Researcher: The target is a DUF4351 domain-containing protein from Castellaniella caeni: MMIAEKPGSWAQHWRQEGQIEGRVEGQADLLLRQIQRCFGPISEEIEQRVRTAKTEQLEIWSLNILDAVTLAGVFQDAMGQ

The starting antibody Fv is: VH: EVQLQESGPSLVKPSQTLSLTCSVTGDSVTGNLYSWIRKFPGNKLEYMGYINIKGVIYYHPSLKSRISITRDTSKNQYYLQLNSVTTEDTATYYCARFEYEYWGQGTSVTVSS VL: DIVLTQSPATLSVTPGDSVSLSCRASQSVSSHLHWYQQKSHESPRLLIKYATTLVSGIPSRFSGSGSGTDFTLSINSVETEDFGMYFCQQDRSNPFTFGGGTKLEIK

Predicted starting complex, target first:
Amino acid sequence: MMIAEKPGSWAQHWRQEGQIEGRVEGQADLLLRQIQRCFGPISEEIEQRVRTAKTEQLEIWSLNILDAVTLAGVFQDAMGQ
Amino acid sequence: EVQLQESGPSLVKPSQTLSLTCSVTGDSVTGNLYSWIRKFPGNKLEYMGYINIKGVIYYHPSLKSRISITRDTSKNQYYLQLNSVTTEDTATYYCARFEYEYWGQGTSVTVSS
Amino acid sequence: DIVLTQSPATLSVTPGDSVSLSCRASQSVSSHLHWYQQKSHESPRLLIKYATTLVSGIPSRFSGSGSGTDFTLSINSVETEDFGMYFCQQDRSNPFTFGGGTKLEIK
């Protein structure tokens, strides 16, 4: 049952990096579409902020949008600021 | 499967109010951004406005004084009201869902005496 | 308001030709530019979203390119069912706007 790819193999490393980068780009695109659905058009500043964010930040913002009343509320960190 | 269907009068007299309904099936009217778009004779398209997931409404500035977009979540419908119509409001009216894959069939409205 | 200028207004071609349709925005719309086909008595049909993303179910002979202000819809080897109107649309800024359209017709 265990499918163990050799950790650290050169080919596996490059595949993992490509998958991570693609996932982050996909998360950013989805969040931007959700923001537009909820709040209307977005500025270049906001688009750039989302597209350069890391996956952990994108995950936080993707949860925030469910409850956010304002666009600013989407970008609050886990501590509310 | 998401389906949108416009309904309403096909003929409206000048100075009256045009009222249209979009019935949505396969999605919640609060689950997306829903729009009204019209096509004039001569193939000109105009984005009239929308109501989004949060209930925020946007109107095209040229229509702002006479347009109203509302929704009824219990019927899963959203509505267009356009007051004080003139012959220039003659068009095919569409409801559509963002990201624009789902459009109603359109309803032709003529404004004439 | 962002004006989208489509050219040419009419494009007469023979099936099998490859064509390009232009849409130019009066200011940047980034990648928030979408392409539609509309045939007589039908609703608009989304072909390309976000400038370059082919919509599921649309034939691969359609492709989109561009960003910012200059956008192109390409049709490789036009088929008889492709004749009709083509519109670009931006949703970067309110009001959302459409281009004036390009009519693709048989030569």
């Amino acid at each position: 049952m265990m499918i163990a790819e050799k950790p650290g193999s050169w080919a596996q490393h490059w595949r993992q990096e490509g998958q991570i980068e693609g996932r982050v780009e996909g998360q950013a695109d989805l969040l931007l579409r959700q923001i537009q659905r909820c709040f209307g058009p977005i500025s270049e500043e906001i688009e750039q902020r989302v597209r350069t964010a890391k996956t952990e930040q994108l995950e936080i913002w993707s949860l925030n949008i469910l409850d956010a009343v304002t666009l600013a509320g989407v970008f609050q960190d886990a501590m509310g600021q | 499967e998401v389906q949108l269907q416009e309904s309403g009068p096909s003929l409206v007299k000048p100075s009256q109010t045009l009222s249209l309904t979009c019935s949505v099936t396969g999605d919640s009217v609060t689950g997306n951004l829903y729009s009204w778009i019209r096509k004039f004779p001569g193939n000109k398209l105009e984005y009239m406005g929308y109501i989004n997931i949060k209930g925020v409404i946007y109107y095209h500035p040229s229509l702002k004084s006479r347009i109203s977009i509302t929704r009824d979540t219990s019927k899963n419908q959203y509505y267009l009201q356009l007051n004080s119509v003139t012959t220039e409001d003659t068009a095919t009216y569409y409801c559509a869902r963002f990201e624009y894959e789902y459009w109603g069939q359109g309803t032709s409205v003529t404004v004439s005496s | 308001d962002i004006v989208l200028t489509q050219s040419p207004a009419t494009l007469s071609v023979t099936p099998g030709d490859s064509v390009s349709l232009s849409c130019r925005a009066s200011q940047s719309v980034s990648s928030h530019l979408h392409w539609y086909q509309q045939k007589s008595h039908e609703s608009p049909r989304l072909l390309i979203k976000y400038a370059t993303t082919l919509v599921s179910g649309i034939p691969s002979r359609f492709s989109g390119s561009g960003s910012g202000t200059d956008f192109t819809l390409s049709i490789n080897s036009v088929e008889t069912e492709d004749f009709g109107m083509y519109f670009c649309q931006q949703d970067r800024s309110n009001p959302f706007t459409f281009g004036g359209g390009t009519k693709l017709e048989i030569k």

Where do they meet?

Modeller: The site centres on the target's helical Arg33 and Gln36 to Phe39, extending through the Gly40 to Ser43 loop to Glu44 and Glu47, with Ile65 to Ala68 alongside. Antibody residues carry VH or VL and are numbered sequentially along each chain; unprefixed residues are the target's. All structures and binding effects here are computed, not measured.

Researcher: VL Asn94 and VL Phe96 both rest against Pro41. Does VL p.Asn94Gln + VL p.Phe96Leu improve binding over the start?

Modeller: No, predicted binding declines. No reliable pose emerges, so contacts cannot explain why, though the fit around the proline ring may suffer.

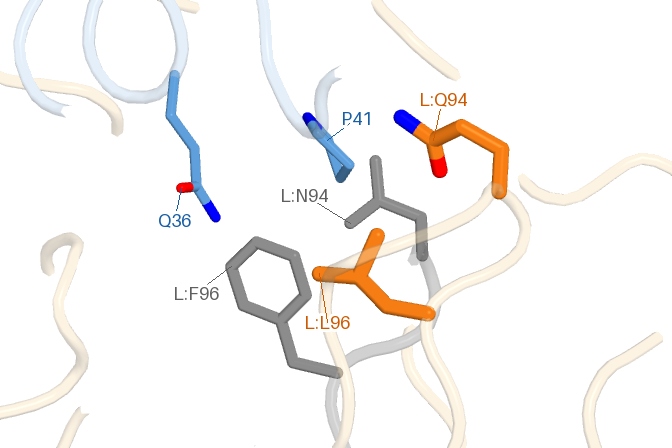
VL p.Asn94Gln + VL p.Phe96Leu, with old side chains gray, new ones orange, and target Gln36 and Pro41 blue. These views use one predicted model apiece and draw its polar contacts as dashes; the discussion ignores those that don't recur across predictions.

Researcher: VH Asn32 hydrogen-bonds to Arg37; VH Val56 has no stable contact. Does binding drop with VH p.Asn32Asp + VH p.Val56Ile?

Modeller: No, it climbs in the prediction, making this the running best. The aspartate forms a salt bridge with Arg37 and the longer isoleucine reaches Phe39, although VL Arg92 leaves Glu44. Charge pairing, hydrophobic contact or both could be responsible.

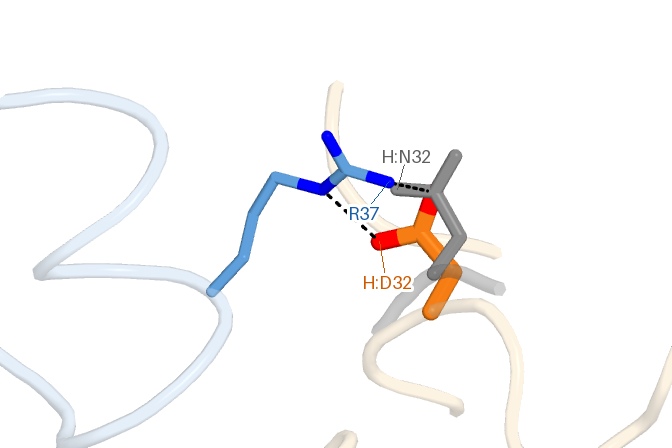
VH p.Asn32Asp with target Arg37.

Researcher: VH Leu33 lies against Arg37, and VH Ile53 against Arg37 and Cys38. Is VH p.Leu33Tyr + VH p.Ile53Val tighter, looser or the same?

Modeller: Far looser, as modelled, with no dependable pose. The ring may crowd the helix, or valine may cover too little.

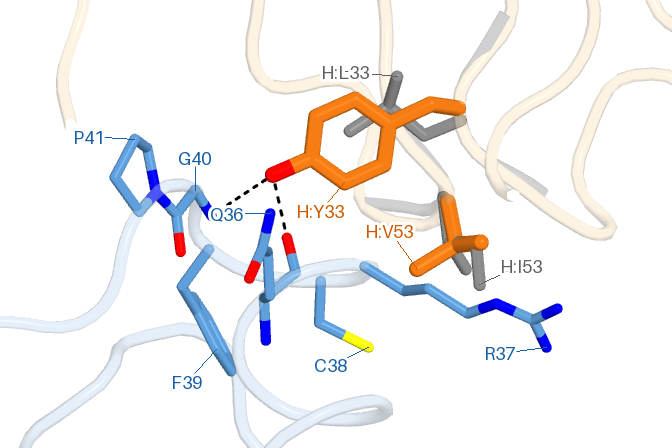
VH p.Leu33Tyr + VH p.Ile53Val with target Gln36 to Pro41.

Researcher: VH Tyr50 grazes Gly40 and Pro41, while VL Asp91 hydrogen-bonds to Gln36 through backbone and side chain. How does VH p.Tyr50Leu + VL p.Asp91Ile fare?

Modeller: It is predicted to fare far worse, and its placement is uncertain. Isoleucine's side chain cannot hydrogen-bond to Gln36, which may contribute.

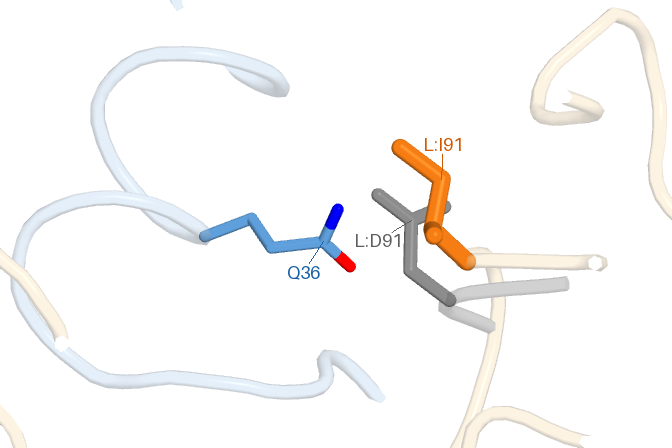
VL p.Asp91Ile with target Gln36.

Researcher: VL Ser30 hydrogen-bonds to Glu47. Is VL p.Ser30Thr likely to reinforce the interaction?

Modeller: No, it is expected to undermine it. Threonine only brushes Glu47; perhaps its extra methyl turns the hydroxyl away.

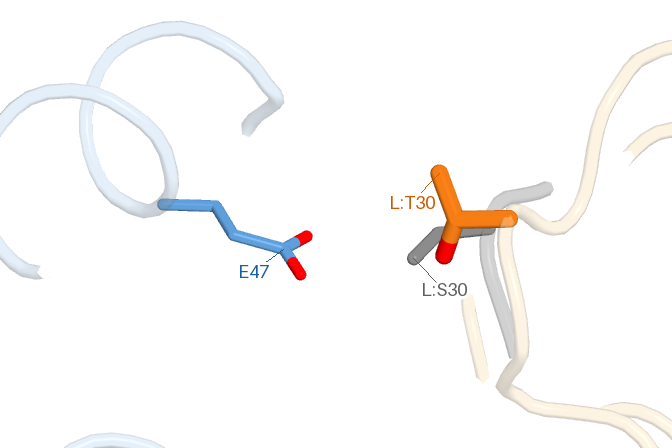
VL p.Ser30Thr with target Glu47.

Researcher: VH Leu33 contacts Arg37, and VH Tyr50 skims Gly40 and Pro41. Does VH p.Leu33Ile + VH p.Tyr50Phe improve on the running best?

Modeller: No, computed binding declines sharply. Without a trustworthy pose, the cause stays open between altered branching and the missing hydroxyl.

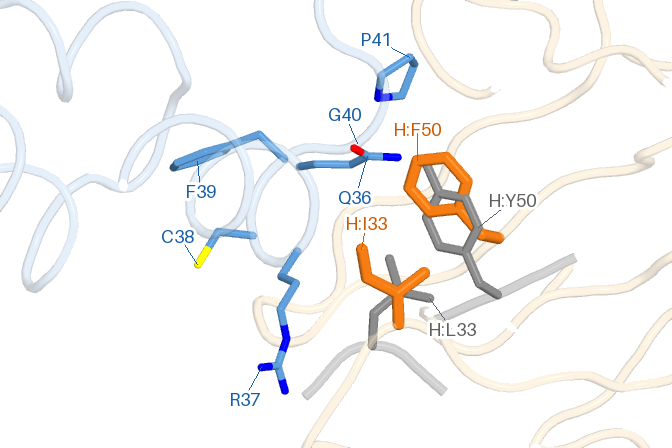
VH p.Leu33Ile + VH p.Tyr50Phe with target Gln36 to Pro41.

Researcher: VL His32 hydrogen-bonds to Gln36. Does binding drop with VL p.His32Thr?

Modeller: Yes, predicted binding drops steeply. The pose is unresolved, but threonine may be too short to reach Gln36.

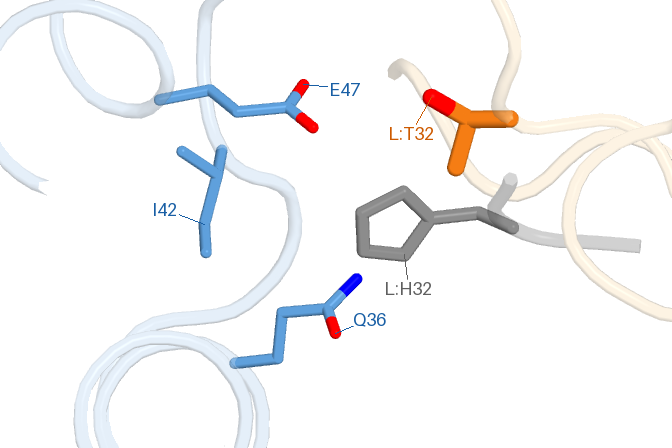
VL p.His32Thr with target Gln36, Ile42 and Glu47.

Researcher: VH Leu33 meets Arg37, while VH Asn52 touches Cys38 and hydrogen-bonds to its backbone. What is the verdict on VH p.Leu33Met + VH p.Asn52Gly?

Modeller: Far tighter in the prediction, so this becomes the running best. Methionine keeps the Arg37 contact, glycine scarcely meets that residue, and VH Glu99 gains a salt bridge to it. A flexible side chain and freed space may let the helix settle better, but this round cannot separate the changes.

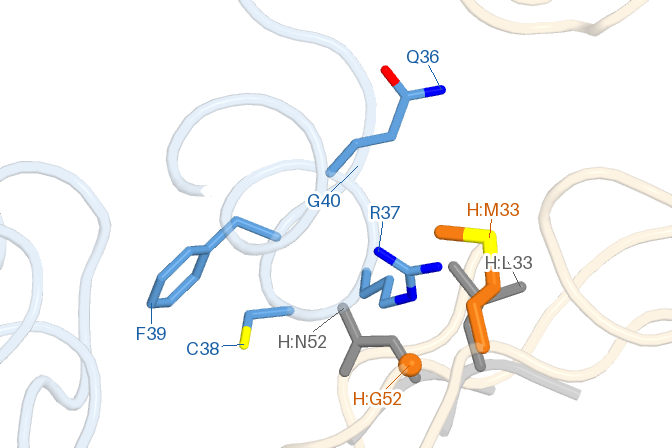
VH p.Leu33Met + VH p.Asn52Gly with target Gln36 to Gly40.

Researcher: VH Ile56 sits against Phe39, and VL Tyr50 grazes Arg33. How does VH p.Ile56Thr + VL p.Tyr50Arg fare?

Modeller: About equally, as computed, so neither change is kept. Threonine still contacts Phe39, the new arginine puts positive charge near Arg33, and VH Glu99 loses its bridges to Arg33 and Arg37. The contacts do not explain why this costs so little.

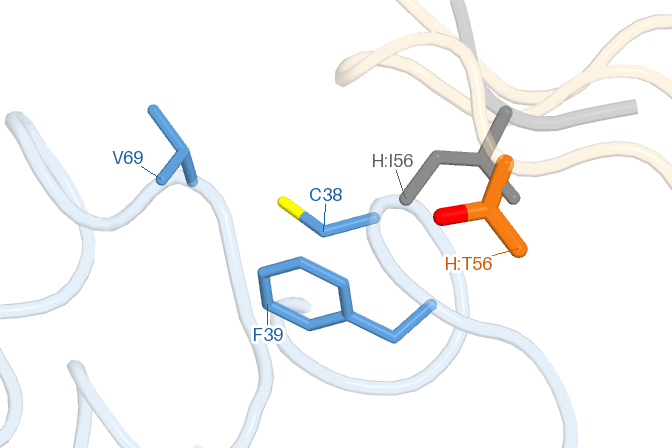
VH p.Ile56Thr with target Cys38, Phe39 and Val69.

Researcher: Is VH p.Ile56Gly, removing that side chain from beside Phe39, likely to reinforce the interaction?

Modeller: No, it is predicted to undermine it severely. Glycine makes no lasting contact, and the bridge from VH Glu99 to Arg37 disappears. The threonine variant also loses that bridge, so uncovering Phe39 or loosening the antibody loop seems the likelier cause.

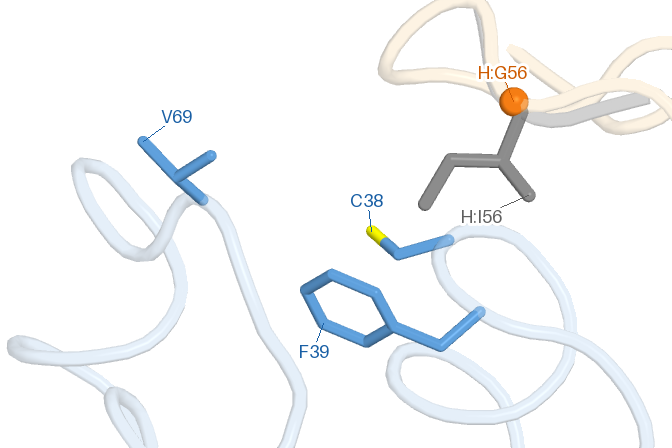
VH p.Ile56Gly with target Cys38, Phe39 and Val69.

Researcher: VH Met33 leans on Arg37, and VL Tyr50 brushes Arg33. Does VH p.Met33Leu + VL p.Tyr50Asp improve binding?

Modeller: No, modelled binding declines. Leucine still meets Arg37, but the aspartate finds no steady partner, and VL Asp91 loses its backbone hydrogen bond to Gln36. That loss may matter, and either change could cause it.

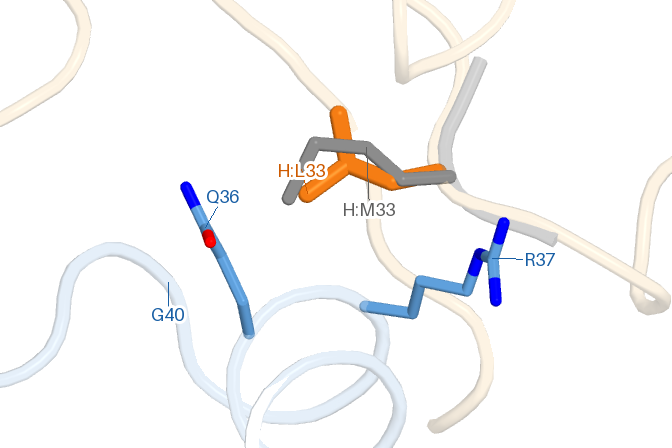
VH p.Met33Leu with target Gln36, Arg37 and Gly40.

Researcher: VH Gly52 hardly reaches Arg37. Does binding drop with VH p.Gly52Val?

Modeller: No, predicted binding climbs, giving a new running best. Valine nestles against Cys38 and Phe39, VH Lys54 gains a backbone-to-backbone hydrogen bond with Cys38, and VH Tyr58 contacts Phe39 and hydrogen-bonds to its backbone. A compact hydrophobic group probably fills a gap and steadies its neighbours.

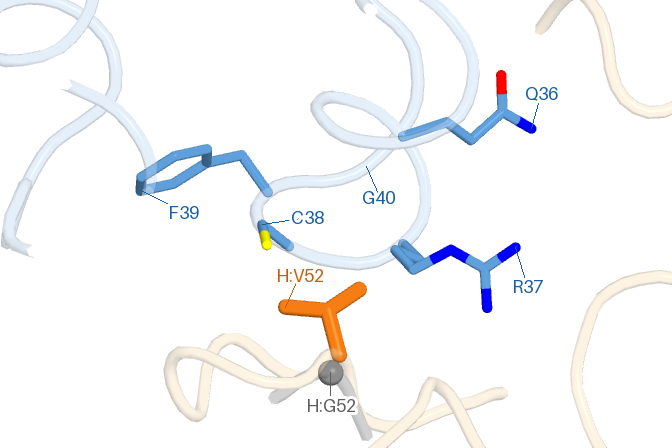
VH p.Gly52Val with target Gln36 to Gly40, the old binder overlaid on the new pose.

Researcher: VH Asp27 has no persistent contact, while VH Asp32 forms a salt bridge with Arg37. Is VH p.Asp27His + VH p.Asp32Tyr tighter, looser or the same?

Modeller: Far looser, by prediction. Histidine finds no partner, tyrosine touches Arg37 without pairing its charge, and VH Phe98 leaves Gln36. The lost salt bridge is a plausible cause, though it is not isolated.

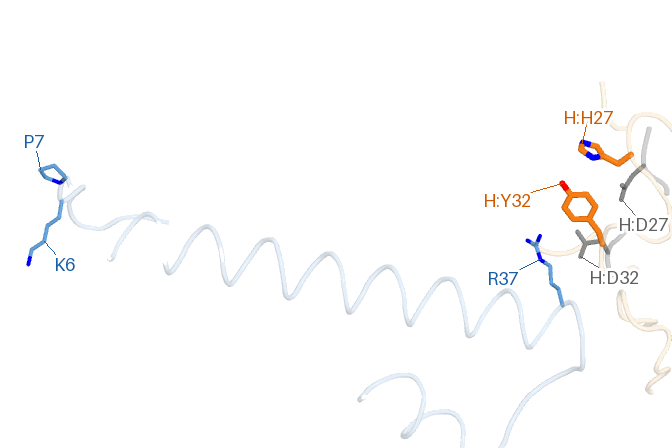
VH p.Asp27His + VH p.Asp32Tyr with target Lys6, Pro7 and Arg37.

Researcher: VH Ile53 covers Arg37 and Cys38, sharing a backbone hydrogen bond with Arg37, and VL Asp91 hydrogen-bonds to Gln36. How does VH p.Ile53Glu + VL p.Asp91Tyr fare?

Modeller: Far worse, as modelled. Glutamate keeps the backbone bond and Cys38 contact but stops covering Arg37, while tyrosine meets Gln36 without hydrogen bonds. VH Tyr58 also releases Phe39 and Gly40. These losses apparently outweigh added VH packing against Arg33 and Gln36.

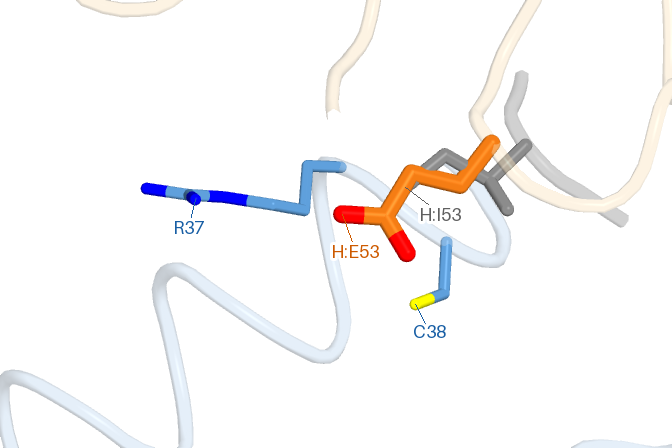
VH p.Ile53Glu with target Arg37 and Cys38.

Researcher: VH Val52 contacts Cys38 and Phe39, while VL His32 now only skims Gln36 and Glu47. Is VH p.Val52Ala + VL p.His32Asn likely to reinforce the interaction?

Modeller: No, it is expected to stay about the same, so the running best stands. Alanine keeps valine's partners, asparagine grazes Gln36, and VH Tyr50 settles against Gly40 as VH Tyr58 leaves Phe39 and Gly40. Gains and losses may balance.

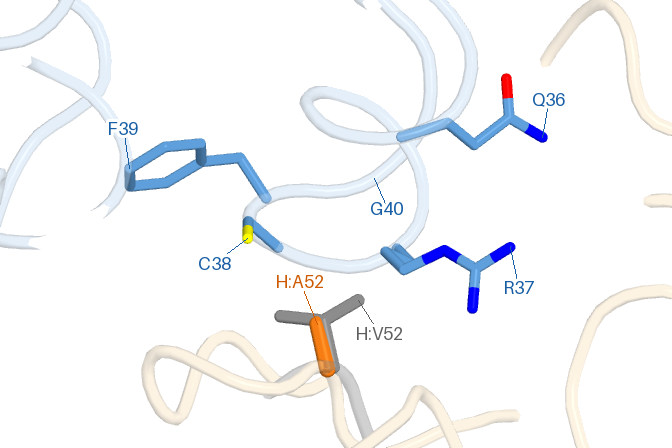
VH p.Val52Ala with target Gln36 to Gly40.

Researcher: Which design is best overall?

Modeller: The one carrying VH p.Asn32Asp + VH p.Leu33Met + VH p.Asn52Val + VH p.Val56Ile, with VL unchanged. Its interface is confidently modelled, and its predicted binding is far better than at the start: VH: EVQLQESGPSLVKPSQTLSLTCSVTGDSVTGDMYSWIRKFPGNKLEYMGYIVIKGIIYYHPSLKSRISITRDTSKNQYYLQLNSVTTEDTATYYCARFEYEYWGQGTSVTVSS VL: DIVLTQSPATLSVTPGDSVSLSCRASQSVSSHLHWYQQKSHESPRLLIKYATTLVSGIPSRFSGSGSGTDFTLSINSVETEDFGMYFCQQDRSNPFTFGGGTKLEIK

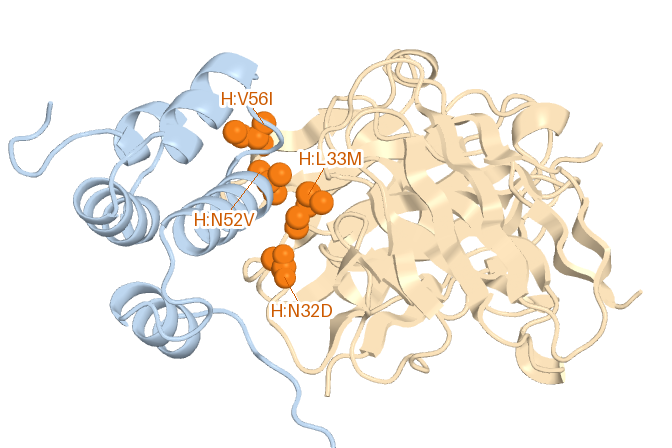
The whole final complex, target pale blue and binder pale orange, with side chains that differ from the start as orange spheres.

Researcher: What does this target want from a binder?

Modeller: The predictions favor surrounding Arg37 with acidic groups, VH Asp32 and VH Glu99, and nonpolar ones, VH Met33, VH Ile53 and VH Phe98. Beside Cys38 and Phe39, they favor a small hydrophobic residue at VH 52 and a side chain that reaches Phe39 at VH 56, supported by hydrogen bonds from VH Lys54 and VH Tyr58 to the target's backbone. They also favor keeping polar VL Asp91 and VL His32 near Gln36, with asparagine apparently tolerated at the latter, VL Ser30 and VL Arg92 near Glu47, and VL Asn94 and VL Phe96 against Pro41.

Single changes argue against glycine at VH 56 and threonine at VL 30 or VL 32. Less certainly, paired changes argue against removing the acid at VH 32, placing tyrosine or isoleucine at VH 33 or VL 91, and replacing VH Tyr50 or VH Ile53.